# A helical minibinder for an ESAT-6-like protein

The surface that this binder covers is a long strip of helices on an ESAT-6-like protein from Actinomycetaceae. Leucines, valines and aromatic side chains run down the strip, with polar and charged residues alongside. The 78-residue minibinder meets it with two helices, helix 1 and helix 2, and the loop between them.

Target sequence: MSMFQVDSTQVAGASAAVSTSGSRLRAEVASMMTQLTALNSGWQGSAQLSFTECITQWQAVQTQVEEALDSISTRLMAASRTYEEAEAQAQSLFAR

Starting binder sequence: EKDDRKEAKKIFEEGFIRMLDILAEEIKKGDFDDDMIEIFIELADKQFKLVDKFFGDDDDFRYLYELFERFLEKLLKR

This is the structural model for those sequences.
């Protein structure tokens, strides 16, 4: 059984799992923001301003989390292809 | 008596726990290098600090922070 086939398949599977988890995370964030925004519209004065600032800054950091997950998913997929290419090259160059 | 503040705290607690569980599941699989894991820890810490600044007087929110710290310790010590 080719080690190349097992390794690249596992890495590609990890990329897909990260992408799926990113989607779950975005869904949770969307649910949270909908609920928090509804509450914020019911507040008044300085409490509303402070809460709005908290939500906005928190969401900006959350966007960075989501971008990091996307980057990881992309890097895992690229690594899977690199493993495929490296194994194919090694097989052609270093055949026993 | 401010029901909106209590409800906002509940939303953050429940949502943040679910998001941490998702991240921890992915990190535990071992497909992330240390640099990637560090980025997520830094970002999650920033998010905690932002919410802690708003809810910092609340003993219940400090419990969530303690859970988060224990979760991070398990991930780093794996």
């Amino acid at each position: 059984m080719s080690m190349f086939q097992v390794d690249s398949t596992q890495v590609a599977g990890a990329s897909a799992a990260v992408s799926t988890s990113g989607s779950r995370l975005r869904a949770e964030v969307a649910s949270m923001m909908t609920q928090l925004t509804a509450l914020n519209s019911g507040w008044q004065g300085s409490a509303q301003l402070s809460f709005t600032e908290c939500i906005t800054q928190w969401q900006a950091v959350q966007t960075q989390v989501e971008e990091a997950l996307d980057s990881i998913s992309t890097r895992l997929m690229a690594a899977s292809r690199t493993y495929e290419e490296a194994e194919a090259q090694a097989q052609s160059l270093f055949a026993r | 008596e401010k029901d909106d503040r209590k409800e906002a705290k509940k939303i953050f607690e429940e949502g943040f726990i679910r998001m941490l569980d998702i991240l921890a599941e992915e990190i535990k699989k071992g497909d992330f290098d240390d640099d990637m894991i560090e980025i997520f820890i830094e970002l999650a810490d920033k998010q905690f600090k932002l919410v802690d600044k708003f809810f910092g007087d609340d003993d219940d929110f400090r419990y969530l922070y303690e859970l988060f710290e224990r979760f991070l310790e398990k991930l780093l010590k794996r």

All structures here are predictions, and every judgment about binding is calculated from them rather than measured. Each mutant is made from the running best, initially the starting design, and compared with it. Mutations always refer to the binder.

## Helix 1 and the adjoining surface

The first mutant combines D4M and E7K, and predicted binding is essentially unchanged. Binder Asp4 rests against target Trp43 and hydrogen-bonds to it. Methionine gives up that bond but reaches target Leu39 and Gly42 as well, while the new Lys7 lies against target Leu39 as the glutamate did. Added nonpolar contact may offset the lost bond. The starting design remains the running best.

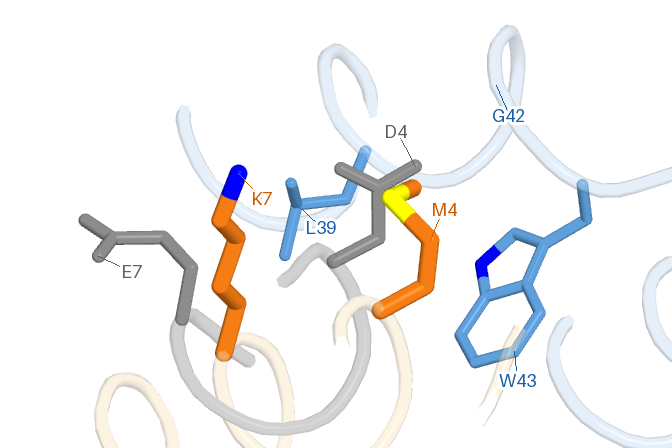
D4M and E7K near target Leu39, Gly42 and Trp43, with old side chains in gray, new ones in orange and target residues in blue. In every panel, a dashed line is a polar contact in that particular model; the description keeps to bonds found in a majority of the models.

With E26R and L43H together, the design is predicted to bind far worse. Originally, binder Glu26 touches target Val18 and hydrogen-bonds to target Ser21, while binder Leu43 on helix 2 sits against target Val61, Gln64 and Val65. The mutant cannot be placed reliably on the target. A longer, oppositely charged side chain at 26 or a polar ring among the valines could be responsible, and neither mutation is kept.

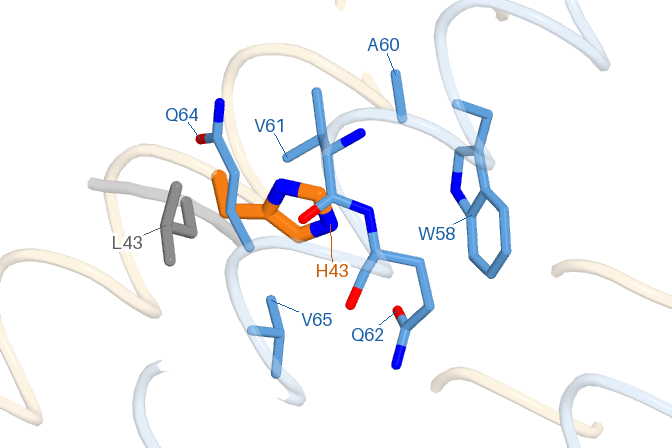
L43H near target Val61, Gln64 and Val65, with the mutant laid onto the earlier design's pose.

I11F, made alone, is strongly disfavored by the calculation. Binder Ile11 nestles among target Met32, Gln35, Leu36 and Leu39, and with phenylalanine there the prediction settles on no dependable complex. Both side chains are hydrophobic, so the likely difficulty is fitting a broad, rigid ring into this space.

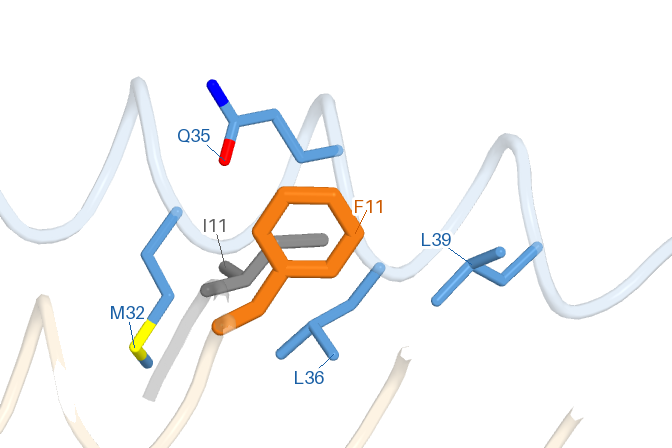
I11F among target Met32, Gln35, Leu36 and Leu39.

For R18Y, the predicted effect is neutral. Binder Arg18 forms a salt bridge with target Glu28, whereas tyrosine simply lies against Glu28 and target Arg24. Nearby, binder Phe12 and Met19 lose touch with target Met32, and Met19 also leaves target Trp58. The salt bridge appears replaceable, but the exchange brings no gain and the running best keeps Arg18.

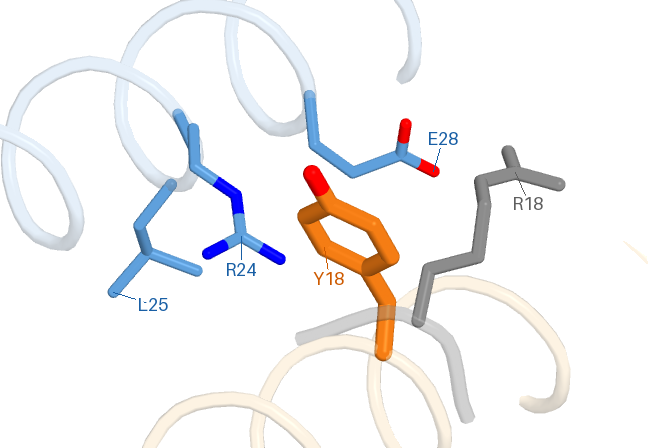
R18Y beside target Arg24, Leu25 and Glu28.

## Helix 2 and the target's aromatic residues

Pairing G15M with F54Q makes predicted binding much weaker. Binder Gly15 only grazes target Met32, while binder Phe54 fits against target Trp43, Ser50, Phe51 and Cys54. The mutant has no trustworthy docked arrangement. Methionine may crowd a place where glycine takes almost no room, or glutamine may suit the patch around the ring poorly. This pair cannot distinguish the two explanations.

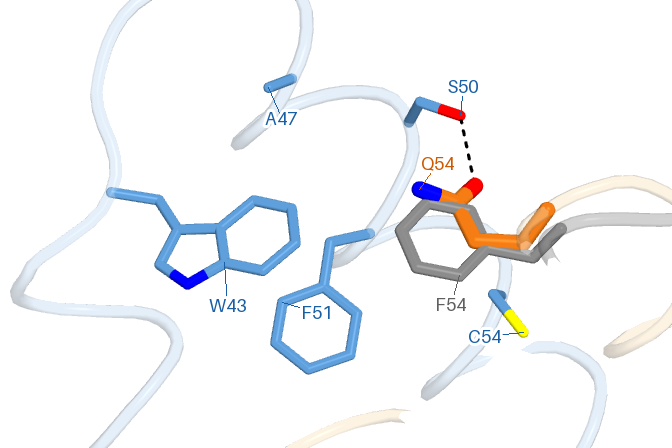
F54Q near target Trp43, Ser50, Phe51 and Cys54.

The next mutant carries only F54V, and the predicted effect is strongly negative. Its position on the target becomes uncertain, so there are no new contacts to inspect. Valine cannot span the distance from target Trp43 to Cys54 as the ring does. That may matter in this particular design, although one substitution does not establish a need for a ring.

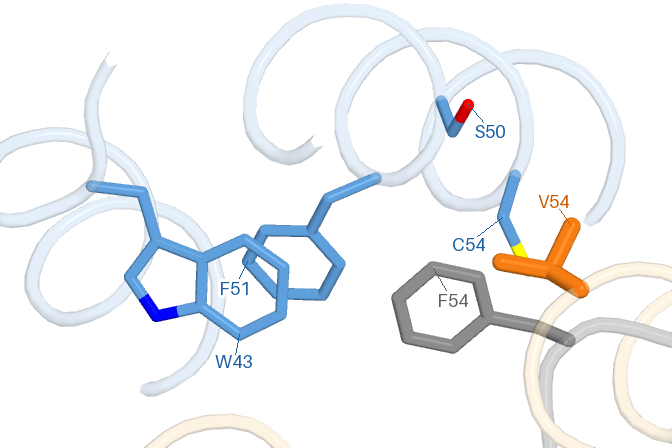
F54V facing target Trp43, Ser50, Phe51 and Cys54.

F12E with Q47L is heavily disfavored by the calculation. Binder Phe12 normally contacts target Met32, Leu36 and Trp58. Binder Gln47 lies along target Trp58 and Val61, hydrogen-bonding to the Trp58 backbone and to target Gln62. No reliable complex emerges for the mutant. Glutamate brings charge to a greasy patch and leucine cannot form side-chain hydrogen bonds, so either is a plausible cause.

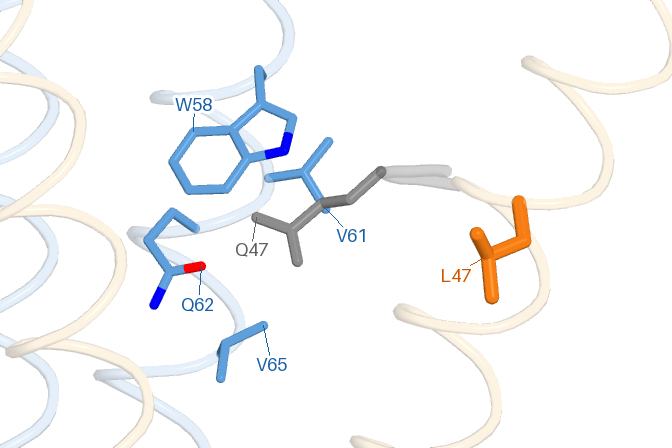
Q47L near target Trp58, Val61, Gln62 and Val65, with the mutant superimposed on the earlier design's pose.

After L43I alone, predicted binding is far weaker. The fit of binder Leu43 against target Val61, Gln64 and Val65 gives way to an uncertain placement of the binder. Isoleucine has the same size and similar hydrophobicity, but branches closer to the backbone, which suggests that this site is sensitive to shape.

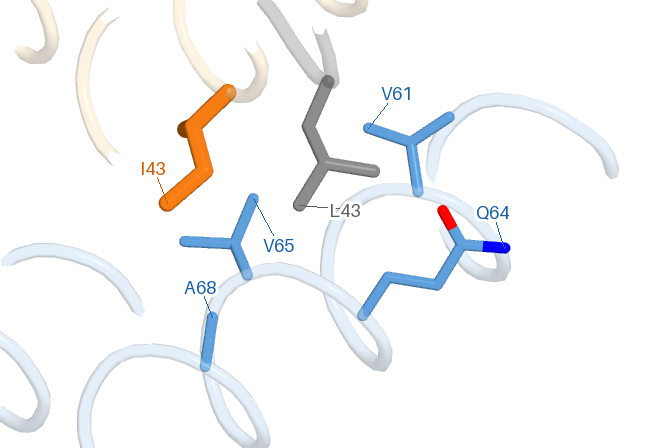
L43I beside target Val61, Gln64, Val65 and Ala68.

The combination of R18P and V51E is predicted to bind much worse. Binder Arg18 had paired with target Glu28, and binder Val51 had lightly brushed target Cys54 and Trp58. The mutant yields no convincing binding geometry. Since tyrosine is tolerated at 18, losing the salt bridge is an unlikely explanation by itself. Proline may distort helix 1, or glutamate may be unwelcome beside the tryptophan. The starting design is still the running best.

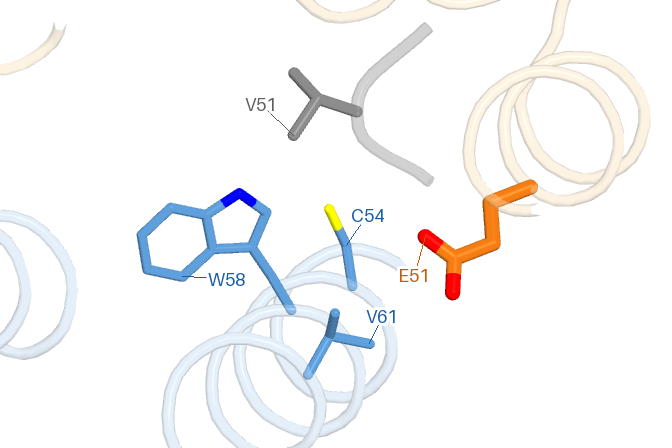
V51E near target Cys54, Trp58 and Val61, with the mutant overlaid on the earlier design's pose.

## The face around target Ile72

M36E is favored by the calculation. Binder Met36, near the start of helix 2, leans on target Ile72. Glutamate preserves that contact and adds a salt bridge to target Arg75. The backbone of binder Asp31 also gains a hydrogen bond to Arg75, while binder Met19 loses contact with target Met32. Glutamate probably suits this spot because its methylene groups can cover the isoleucine while its charged tip meets the arginine. This mutant becomes the running best.

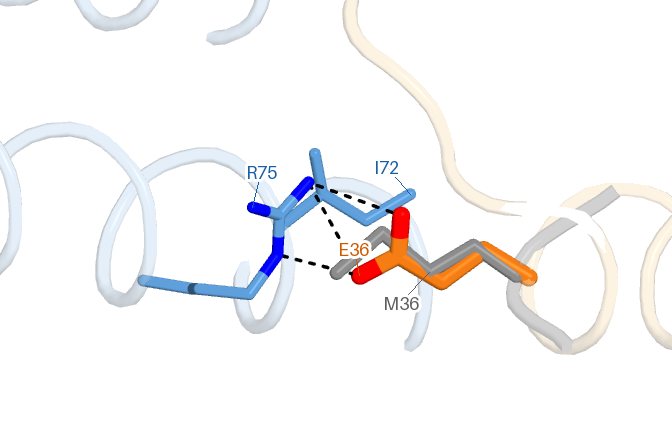
M36E beside target Ile72 and Arg75.

Adding F40D and Q47N has a large negative predicted effect. Binder Phe40 covers target Val65, Ala68, Leu69 and Ile72, and binder Gln47 reaches the backbone of target Trp58. With both replaced, the binder has no well-defined position. Aspartate would put a charge against a hydrophobic patch, and asparagine may be too short to reproduce the glutamine's hydrogen bond. Their separate costs are unknown, and both are dropped.

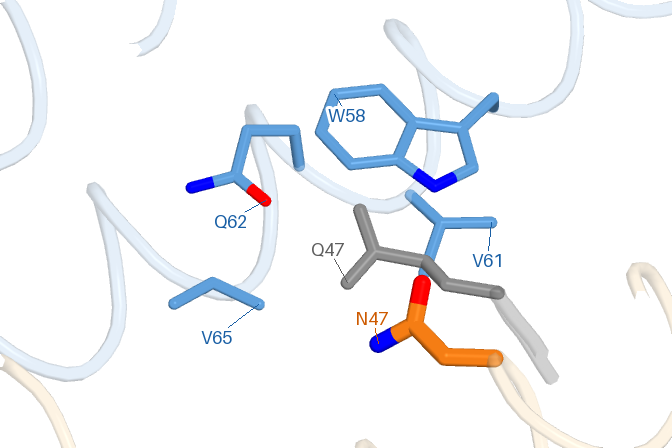
Q47N near target Trp58, Val61, Gln62 and Val65, with the mutant placed on the earlier design's pose.

## The ends and margins of the interface

A8T and I11V together leave predicted binding about where it was. Binder Thr8 retains alanine's contact with target Phe51 and adds a hydrogen bond to target Trp43, against which binder Asp4 no longer rests. Binder Val11 keeps target Gln35 and Leu36 but falls short of Met32 and Leu39, while binder Met19 regains target Met32. Position 11 seems to accept shrinking more readily than a ring, at least alongside Thr8. The running best does not change.

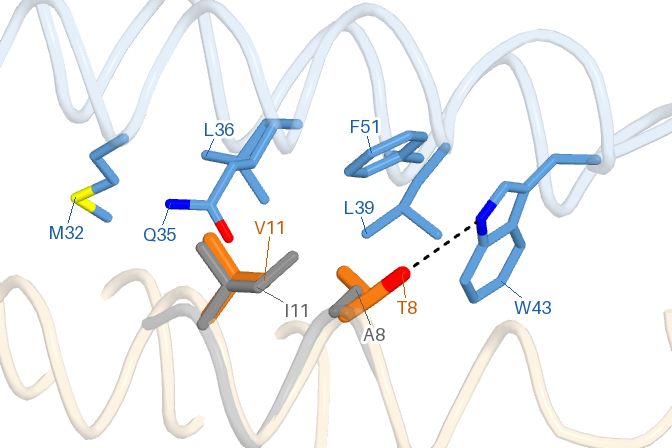
I11V and A8T near target Met32, Gln35, Leu36, Leu39, Trp43 and Phe51.

The charge reversal D45K makes no appreciable difference to predicted binding. Neither aspartate nor lysine at this helix 2 position makes lasting contact with the target, which probably explains the tolerance. Elsewhere, binder Asp4 picks up target Leu39 and binder Met19 picks up target Met32, without evident benefit. Asp45 is retained.

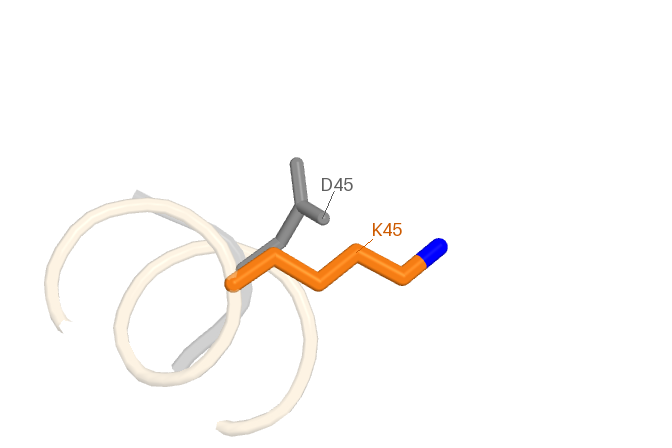
D45K, with no target residue close enough to be drawn.

D31Q, in the binder's loop, is neither favored nor disfavored by the calculation. The side chain trades contact with target Leu76 for contact with target Ala14, and the hydrogen bond to target Arg75 persists. That bond comes from the binder's backbone, so it can plausibly survive a change of side chain. The running best keeps Asp31.

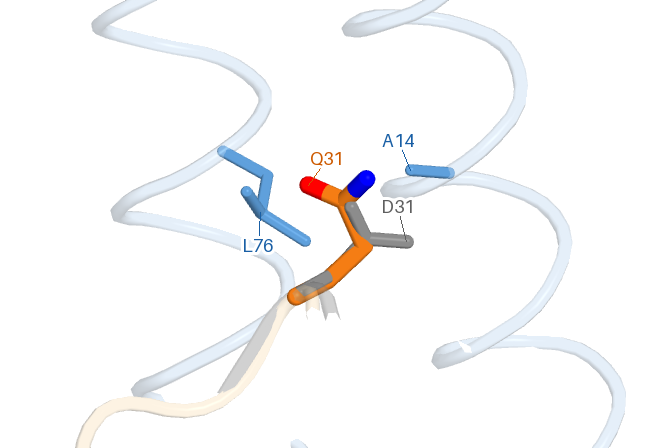
D31Q near target Ala14 and Leu76.

With D4F and F40I, the binder is predicted to bind about as well as the running best. Binder Phe4 lacks aspartate's hydrogen bond to target Trp43 but lies across target Leu39, Asn40 and Trp43. Binder Ile40 only skims target Ala68, Leu69 and Ile72, which phenylalanine covered closely. Meanwhile, binder Phe12 reaches target Ile55, binder Asp33 forms a salt bridge with target Arg75, and binder Leu23 leaves target Leu25. Gains and losses may cancel, and the pair is not carried forward.

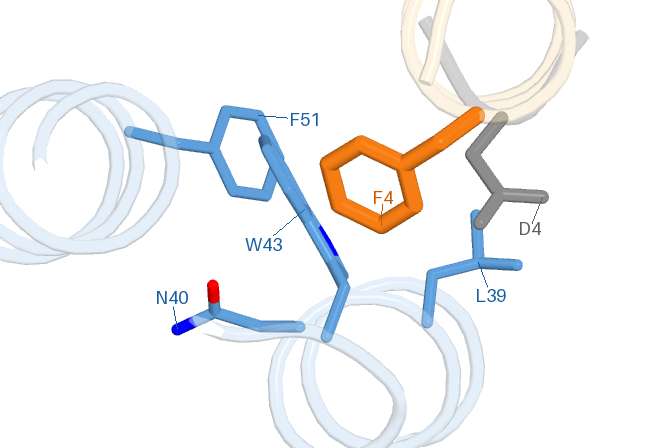
D4F against target Leu39, Asn40 and Trp43, with target Phe51 nearby.

## Around target Cys54 and Trp58

The predicted effect of F54T is negligible. Threonine keeps only target Cys54 from the patch that binder Phe54 covered, while neighboring binder Phe55 comes into contact with target Phe51 and may compensate. Valine, of similar size, fared far worse, though in a design without Glu36. The contacts do not settle that difference, but a ring is evidently not always required here. The M36E design remains the running best.

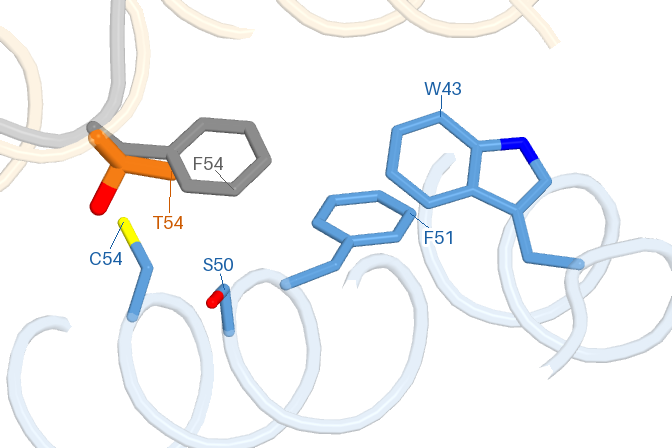
F54T near target Trp43, Ser50, Phe51 and Cys54.

When E26A is combined with F54Y, predicted binding is stronger. Binder Ala26 gives up glutamate's hydrogen bond to target Ser21 and has only glancing contact with target Val18, Ser21 and Leu69. Binder Tyr54 stays against target Ser50 and Cys54, leaves Trp43 and Phe51, and hydrogen-bonds to target Glu53 and Gln57.

The surrounding contacts also shift. Binder Phe12 gains target Ile55, binder Lys29 gains target Ala17, and binder Leu50 gains target Cys54. Binder Met19 loses target Trp58, and binder Leu23 loses target Leu25 and Val65. Tyrosine's hydroxyl plausibly suits this polar border, and alanine may let helix 1 settle differently, but neither mutation is tested alone. Both enter the new running best.

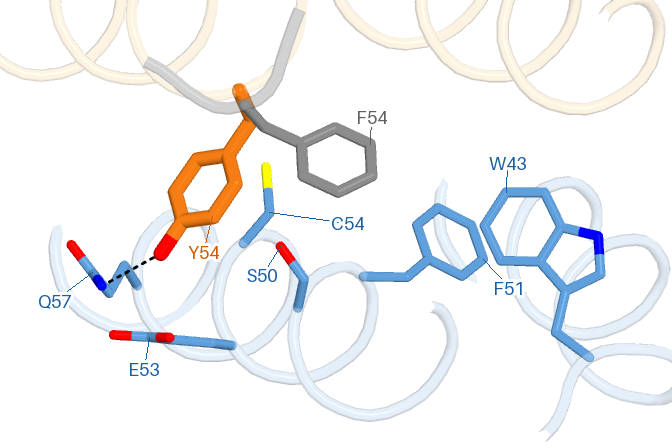
F54Y among target Trp43, Ser50, Phe51, Glu53, Cys54 and Gln57.

G30L with Q47A is predicted to bind far worse. Binder Leu30 contacts target Ala14 and Val18, where glycine hardly met the surface. Binder Ala47 still touches target Trp58 but loses the hydrogen bond to its backbone and the contact with target Val61. Although binder Leu23 regains target Val65, binder Phe32, Leu43 and Leu50 lose target Leu69, Val61 and Cys54, respectively. The loop and helix 2 may be less well seated, through added bulk at 30, the missing glutamine, or both. The pair is rejected.

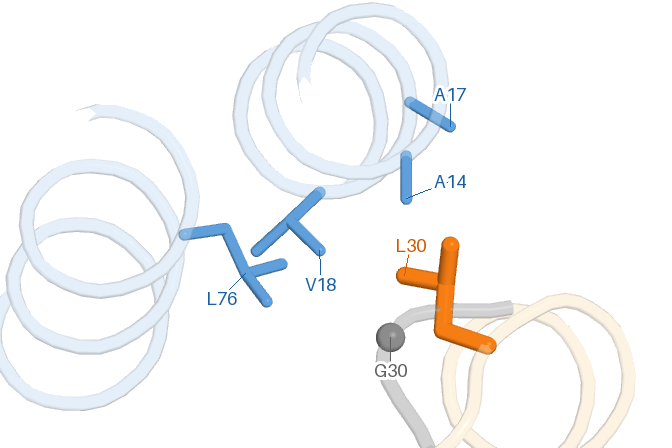
G30L near target Ala14, Ala17, Val18 and Leu76.

For F12T with F16W, the predicted effect is negative. In the running best, binder Phe12 spans target Met32, Leu36, Cys54, Ile55 and Trp58, whereas threonine makes only faint contact with Met32 and Leu36. Binder Trp16 meets target Trp58, as phenylalanine did. Binder Met19 gains target Glu28, Val29 and Met32, but binder Leu50 loses target Cys54 and binder Val51 loses target Trp58. The space left at 12 is a likely cause, though Trp16 may contribute. Neither mutation is kept.

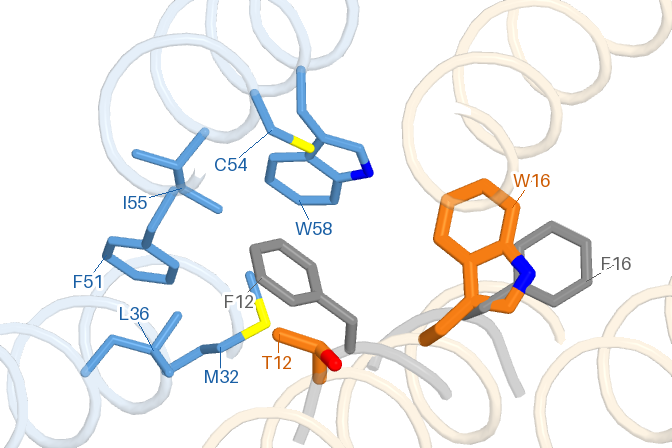
F12T and F16W near target Met32, Leu36, Phe51, Cys54, Ile55 and Trp58.

## What the target asks of a binder

The best design overall carries E26A, M36E and F54Y. Its interface is modelled with confidence, and it is predicted to bind far better than the starting design.

Final binder sequence: EKDDRKEAKKIFEEGFIRMLDILAEAIKKGDFDDDEIEIFIELADKQFKLVDKYFGDDDDFRYLYELFERFLEKLLKR

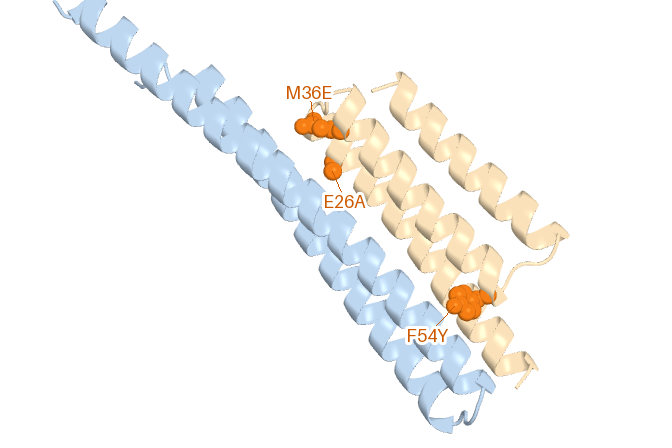
The final complex, with the target in pale blue, the binder in pale orange and the side chains that differ from the start as orange spheres.

The predictions favor a well-fitted hydrophobic center. Binder position 11 suits a modest aliphatic side chain against target Leu36, and position 43 prefers leucine against target Val61 and Val65. They also support keeping binder Phe12 near target Trp58, and binder Gln47 with its hydrogen bond to that residue's backbone. Every mutant altering either of these two fares worse, though always with a second mutation present. Binder Phe40 covers the patch around target Leu69, where isoleucine is tolerated alongside D4F.

At the borders, the calculations favor side chains that combine nonpolar contact with a polar tip. Binder Glu36, lying on target Ile72 and pairing with target Arg75, is the clearest case. Binder Tyr54, reaching target Glu53 and Gln57, is favored together with Ala26. Binder positions 4, 7, 18, 31 and 45 accept some variation without predicted gain.

The predictions argue against phenylalanine at binder position 11, isoleucine at 43 and, at least in the starting design, valine at 54. With less certainty, since the evidence comes from paired mutations, they also discourage charges at 12, 40 and 51, bulky replacements for binder Gly15 and Gly30, and proline within helix 1.